An oily patch bordered by charge sets a binder two tasks at once: it must cover nonpolar side chains closely, and it must accommodate polar groups that are costly to pull out of water. The target here, a carrier domain-containing protein from Actinomycetes, offers such a site, with leucines and phenylalanines lying among serines and acidic residues.

Target sequence: METLDRPAVRKLMGEVLAVQGKTLPADDTAKLADIGFRSLDFSELALRVEDEIGDELNFEAAGLRSIETIGDVLDLLVEIQGQ

The starting design is a helical minibinder of 94 residues, which the model cannot place on the target with confidence.

Starting sequence: SNTLDIKGLTDEEILEALFKELPGLRKSVKKHAKAVRKWNKAKGKDRKELHKEKMDLKREVKQEIKTKFKKVPIGDAVIIIRVINAYMEEVINQ

In silico complex, binder last:
């Protein structure tokens, strides 16, 4: 088992968008709505992270939070790998 | 496909809504739970293959949910994933 750092999660996020012909901006403050990143894409990204680490993400450790920006997604997915 | 509004719903109400919208979900969760229990009992060489099987079945549950909620806000998707994960654990322990 290994964990993915923030750049590795970002790379996977870009790949999820690229399948749809969409681009992941470098600016982490960019809004998910503006780049067309939706809950379906989040679910796919989460599954890809689990596949890469060979383990389940700990969504119970995730606090209630607003997920609005690229940074929010990256922070969450990095955080819940640590179990 | 559906837009699911979970605002103000309890975890139990969220589960009920998922089951209503995804008729195969209970079966998929039950199948996963059986694979987890089988993996828990396994020893030696069988554990690795059974681990893969249980992970594959977890993925199938998540894919089933993913295909139905295209307009759900991402924050709500996180809550739904947490709720279904808790339910899967509950079914394992039955």
């Amino acid at each position: 088992m290994e964990t993915l750092d923030r750049p590795a999660v970002r790379k996977l996020m870009g790949e999820v968008l690229a399948v749809q012909g969409k681009t992941l901006p470098a600016d982490d403050t960019a809004k998910l709505a503006d780049i067309g990143f939706r809950s379906l894409d989040f679910s796919e990204l989460a599954l890809r992270v689990e596949d890469e680490i060979g383990d389940e993400l700990n969504f119970e450790a995730a606090g209630l939070r607003s997920i609005e920006t690229i940074g929010d997604v990256l922070d969450l997915l990095v955080e819940i790998q640590g179990q | 496909s559906n837009t699911l509004d979970i605002k103000g719903l309890t975890d139990e109400e969220i589960l009920e809504a998922l089951f209503k919208e995804l008729p195969g979900l209970r079966k998929s969760v039950k199948k996963h739970a059986k694979a987890v229990r089988k993996w828990n009992k396994a020893k030696g060489k069988d554990r690795k293959e059974l681990h893969k099987e249980k992970m594959d079945l977890k993925r199938e549950v998540k894919q089933e949910i993913k295909t139905k909620f295209k307009k759900v806000p991402i924050g709500d998707a996180v809550i739904i994933i947490r709720v279904i994960n808790a339910y899967m654990e509950e079914v394992i322990n039955q």

Every structure and outcome below comes from a computed assessment of the interface, and no affinity has been measured. Each trial makes replacements in the incumbent, the best design so far, and is judged against it.

## Trial 1: R82L and A86E

What happens when R82L and A86E remove a positive charge from the binder's fourth helix and add a negative one?

Result: Computed binding goes down. Neither design has a reliable placement, so contacts cannot explain why. A more negative helix may suit this acidic site poorly, but the two replacements cannot be judged separately.

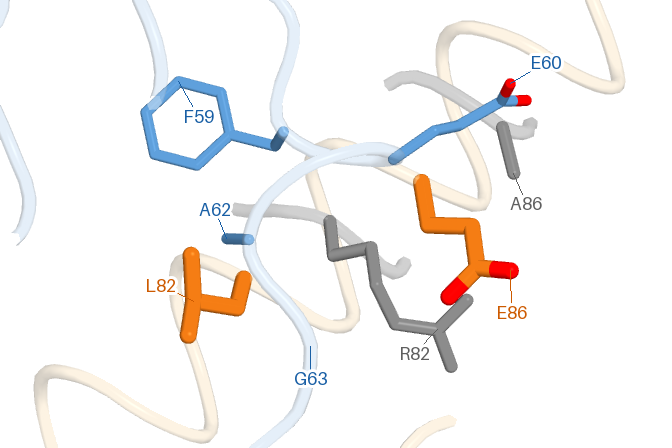
R82L and A86E are shown with target Phe59, Glu60, Ala62 and Gly63, with old side chains in gray, new ones in orange and target residues in blue. In every panel, a dashed line is a polar contact in that particular model; the description keeps to bonds found in a majority of the models.

## Trial 2: K70P

How does K70P, which puts a backbone-restricting proline in the loop after the binder's third helix, affect the design?

Result: Predicted binding is about the same, and the starting design remains the incumbent. Pro70 only grazes target Ser39, a contact apparently too slight to matter.

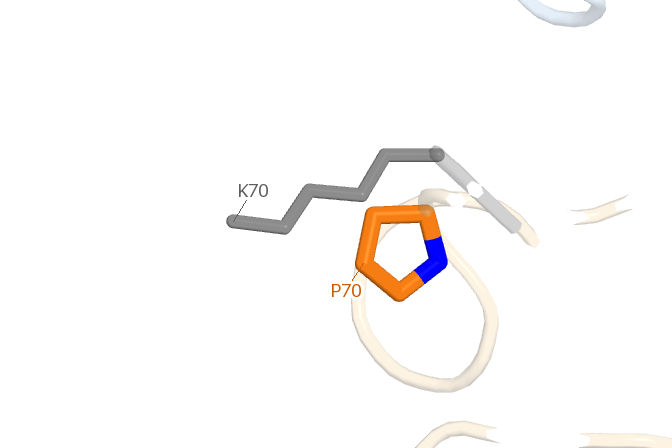
K70P is shown on the binder, with no target residue near enough to be drawn.

## Trial 3: N85M

Does it matter if N85M exchanges a polar amide in the fourth helix for a flexible, nonpolar side chain?

Result: Computed binding holds roughly level, and the replacement is not kept. The binder's position is uncertain with either residue, so no contact can be assigned to Met85.

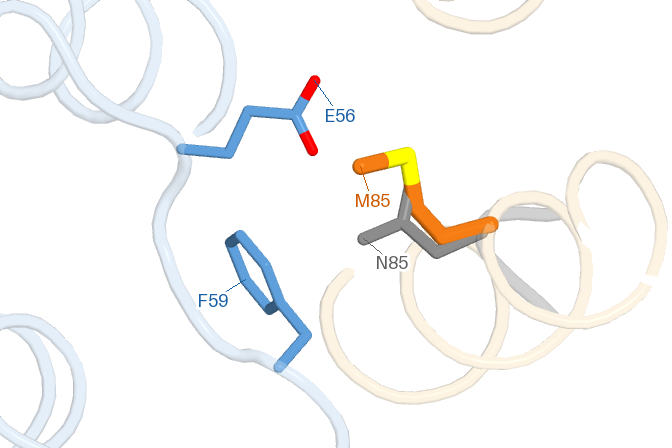
N85M is shown with target Glu56 and Phe59.

## Trial 4: K54I and R59V

What follows when K54I and R59V turn two basic residues of the third helix into branched, nonpolar ones?

Result: The pair is expected to hurt. There are no dependable contacts to compare. Lost positive charge could be responsible, as could the modest helix-forming tendency of side chains that branch close to the backbone.

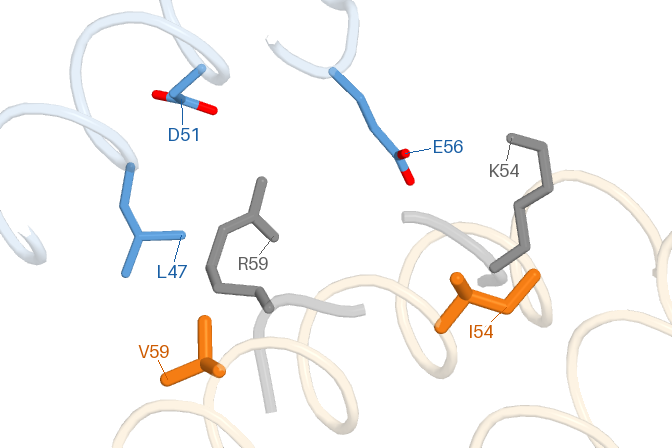
K54I and R59V are shown with target Leu47, Asp51 and Glu56.

## Trial 5: R59F

How does the binder fare with R59F alone, which places an aromatic ring on the third helix?

Result: It is less likely to bind, by the model. Neither version settles into a clear pose, but this single replacement suggests that binder Arg59 supplies something a phenyl ring lacks.

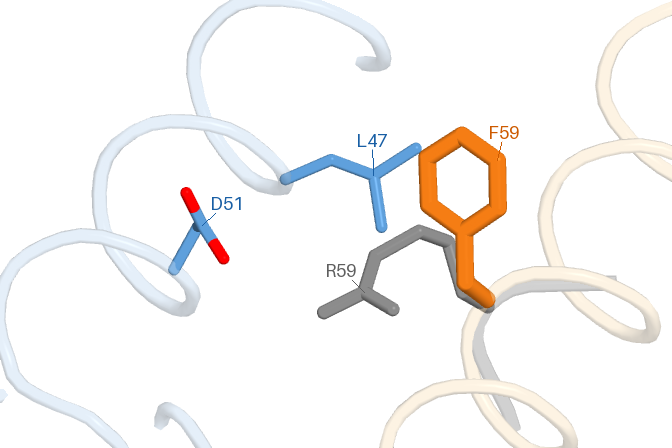
R59F is shown with target Leu47 and Asp51.

## Trial 6: K70T

What does K70T do by giving the binder's loop a small, uncharged, polar side chain?

Result: It leaves predicted binding essentially unchanged and is not carried forward. Like proline, Thr70 just brushes target Ser39. In this background, the position seems to tolerate quite different chemistry.

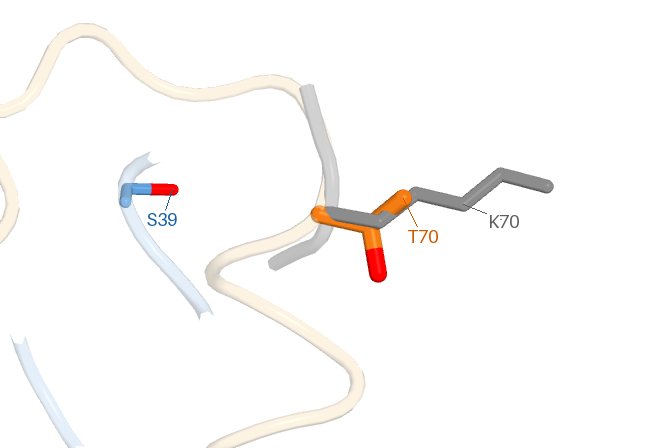
K70T is shown with target Ser39.

## Trial 7: Q63H

Q63H trades an amide for an imidazole ring in the third helix. What is the effect?

Result: The model sees little difference, so the binder keeps Gln63. Both side chains are polar and can form hydrogen bonds, which may account for the tie, although no trustworthy pose confirms this.

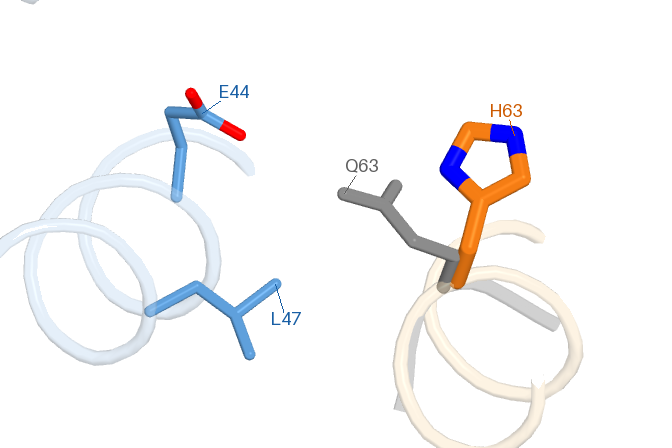
Q63H is shown with target Glu44 and Leu47.

## Trial 8: R59M

R59M keeps a long, flexible side chain on the third helix while removing its charge. How does the design respond?

Result: The replacement is predicted to diminish binding. Contacts are again unresolved. Since methionine and phenylalanine both fall short, the charged, hydrogen-bonding tip of arginine is plausibly what counts.

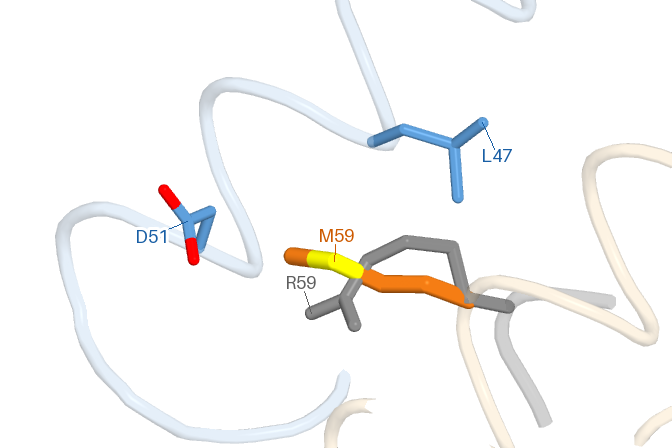
R59M is shown with target Leu47 and Asp51.

## Trial 9: E89K

What comes of E89K, which switches a charge from negative to positive near the end of the fourth helix?

Result: Computed binding goes up, and this variant becomes the incumbent. The model now places the binder on the target, with Lys89 in light contact with target Glu56. So faint a contact suggests a broader electrostatic effect: glutamate would be repelled by the acidic surface, whereas lysine is drawn toward it.

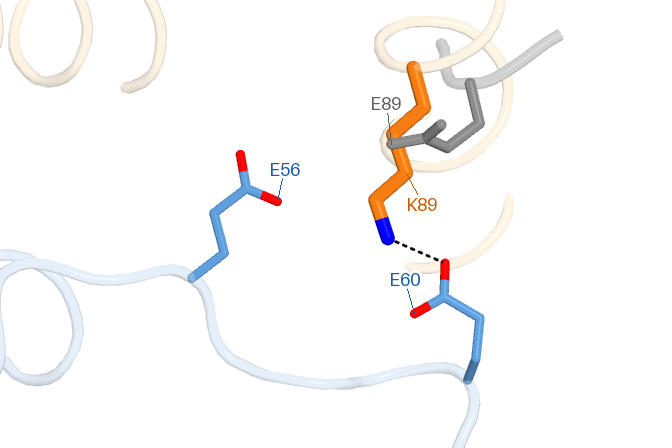
E89K is shown with target Glu56 and Glu60.

## Trial 10: R82E

On the same helix, R82E switches a charge from positive to negative. What does the model predict?

Result: Computed binding drops sharply. In the incumbent, Arg82 rests against target Phe59 and Glu60, while the variant has no reliable placement. Arginine can lay its long side chain along a ring and offer positive charge to a neighboring acid. Glutamate is shorter and probably repels target Glu60.

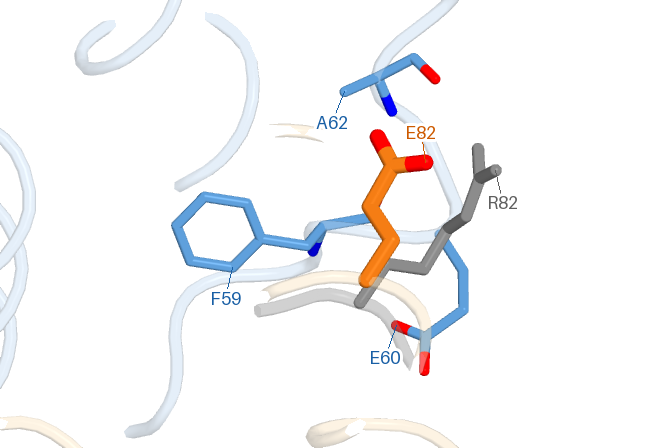
R82E is shown with target Phe59, Glu60 and Ala62, the variant overlaid on the earlier design's pose.

## Trial 11: R59W

With Lys89 in place, how does R59W, which brings a large indole ring to the third helix, compare?

Result: This replacement is expected to hurt. Binder Arg59 lies against target Leu47 and forms a salt bridge with target Asp51, but with tryptophan the pose becomes uncertain. An indole could cover a leucine, yet it has no charge to pair with an acid, a likely shortcoming here.

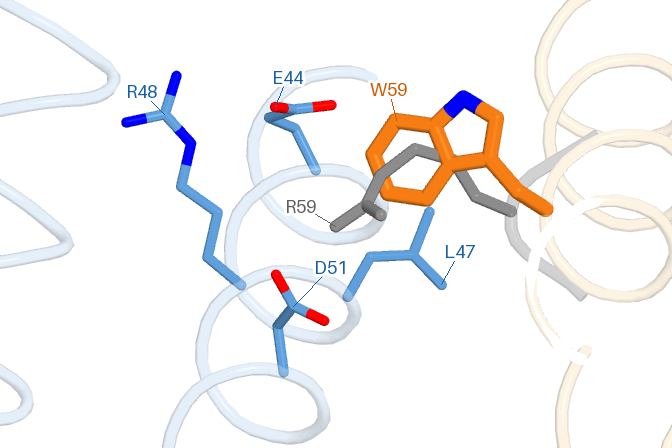
R59W is shown with target Glu44, Leu47, Arg48 and Asp51.

## Trial 12: R59L and F69Q

What is the combined effect of R59L, making a third-helix position nonpolar, and F69Q, making a position in the following loop polar?

Result: The variant is far less likely to bind, by the model. Beforehand, binder Arg59 engages target Leu47 and Asp51, and binder Phe69 skims target Ser39. Afterward, no clear arrangement emerges. Leucine cannot form the salt bridge, and losing the phenyl ring may unsettle the loop, but each replacement's share is unknown.

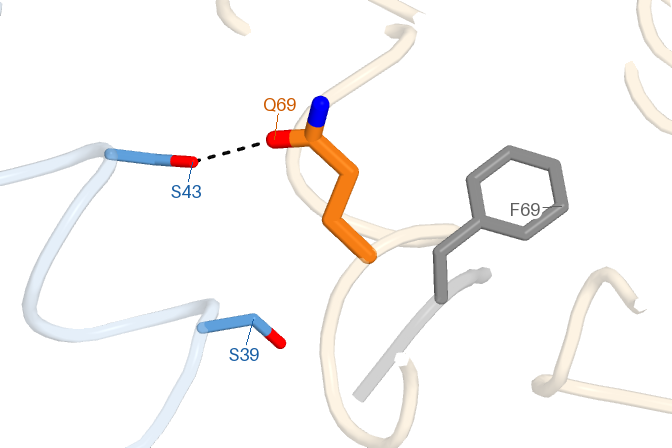
F69Q is shown with target Ser39 and Ser43.

## Trial 13: R82M

How does R82M, which puts a long but neutral side chain on the fourth helix, change the prediction?

Result: Predicted binding falls, though less steeply than with glutamate. The contacts of Arg82 with target Phe59 and Glu60 give way to an uncertain pose. The order of positive, then neutral, then negative suggests that charge matters at this position.

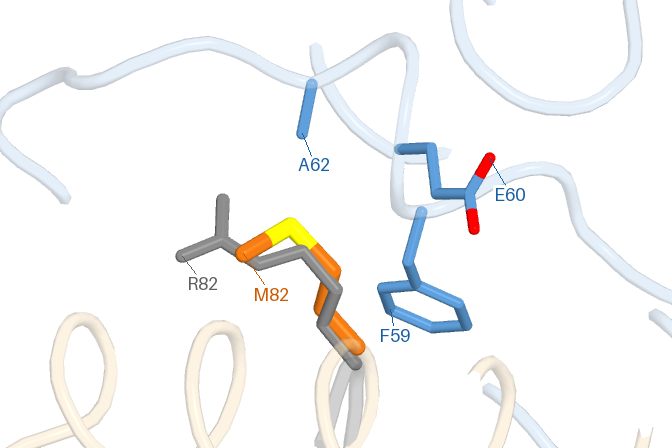
R82M is shown with target Phe59, Glu60 and Ala62.

## Trial 14: V78L

V78L enlarges a nonpolar side chain of the fourth helix by one carbon. What difference does that make?

Result: It is predicted to diminish binding. Val78 nestles against target Phe42 and Phe59, whereas the leucine variant cannot be placed reliably. Both residues are hydrophobic, so shape is the likely issue: leucine may reach too far for the space beside these rings.

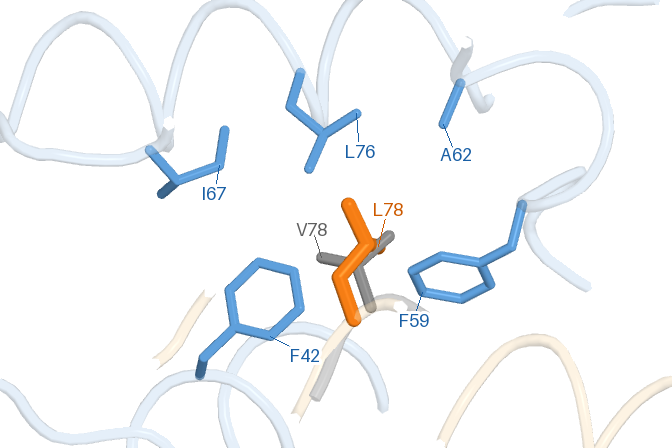
V78L is shown with target Phe42, Phe59, Ala62, Ile67 and Leu76.

## Trial 15: K62Y

What happens when K62Y exchanges a positive charge on the third helix for a hydroxyl-bearing ring?

Result: The replacement is expected to help, and it joins E89K in the incumbent. Lys62 contacts target Leu47, while Tyr62 spans both Leu47 and Ser43, probably because its ring offers a broader packing surface. Binder Lys58 also comes to rest on target Leu47, and binder Ile81 on target Ser43.

In exchange, Lys58 loses its packing and salt bridge with target Glu56, and binder Arg59 loses its bridge to target Asp51. The added packing seems to outweigh these losses, so the value of Arg59 may not depend on that particular acid.

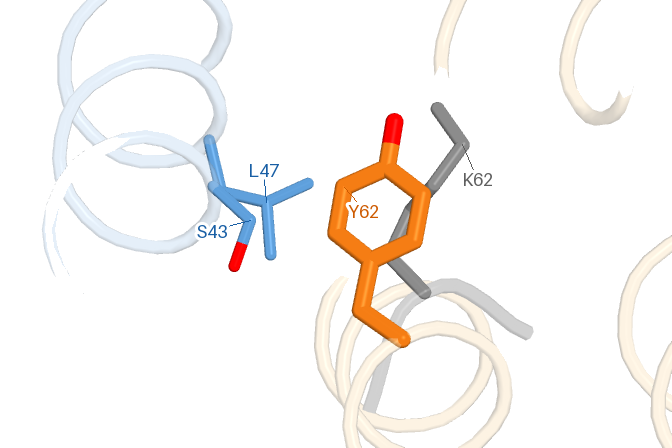
K62Y is shown with target Ser43 and Leu47.

## Trial 16: K66F and K70P

How does the design respond to replacing two lysines together, through K66F in the third helix and K70P in the loop?

Result: The pair is predicted to boost binding greatly, and both replacements are kept. Lys66 contacts only target Leu40, whereas Phe66 covers target Ser39, Leu40 and Ser43. Lys70 has no lasting contact, and Pro70 just reaches target Arg38. Binder Gln63 and Thr67 close in on target Leu40 as binder Phe69 leaves it, and binder Lys58 regains its salt bridge with target Glu56.

Better burial of Leu40 is a plausible cause. K70P alone makes little difference to the starting design, but the background has changed and K66F is not tested alone, so the credit belongs to the pair.

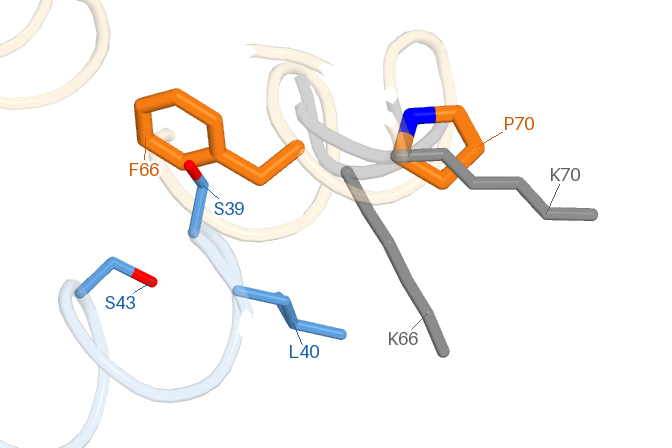
K66F and K70P are shown with target Ser39, Leu40 and Ser43.

## What this target wants from a binder

The best design overall carries K62Y, K66F, K70P and E89K, and its computed binding is far above that of the start.

Final sequence: SNTLDIKGLTDEEILEALFKELPGLRKSVKKHAKAVRKWNKAKGKDRKELHKEKMDLKREVYQEIFTKFPKVPIGDAVIIIRVINAYMKEVINQ

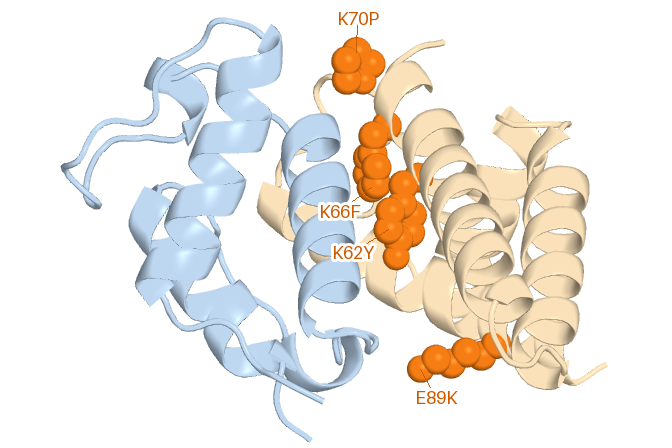
The whole final complex is shown with the target in pale blue, the binder in pale orange and the side chains that differ from the start as orange spheres.

The model is confident of this interface, which rests mainly on two binder helices. On the fourth, Ile74 fits among target Leu32, Phe37, Arg38, Phe42 and Ile67. Binder Val78 meets target Phe42 and Leu76, and binder Ile81 meets target Phe42, Ser43 and Phe59. On the third, Tyr62 and Phe66 cover the target helix running from Ser39 to Leu47. The predictions favor compact valine at binder position 78 and designs with aromatic rings at 62 and 66, while the two isoleucines go untested.

Around this core, the predictions favor positive side chains facing the target's acids. Binder Arg59 lies against target Leu47 and now pairs with target Glu44, binder Arg82 rests on target Phe59 and Glu60, and binder Lys89 forms a salt bridge with target Glu56. Binder Lys58, also untested, bridges to target Glu50 and Glu56. Hydrogen bonds link binder His51 to target Asp51 and the backbone of binder Val72 to target Ser39.

The predictions argue against acids at binder positions 82 and 89, nonpolar substitutes for Arg59 or Arg82, and the larger leucine at 78. They favor a binder that fits nonpolar side chains closely over the oily patch and keeps positive charge beside its acidic border.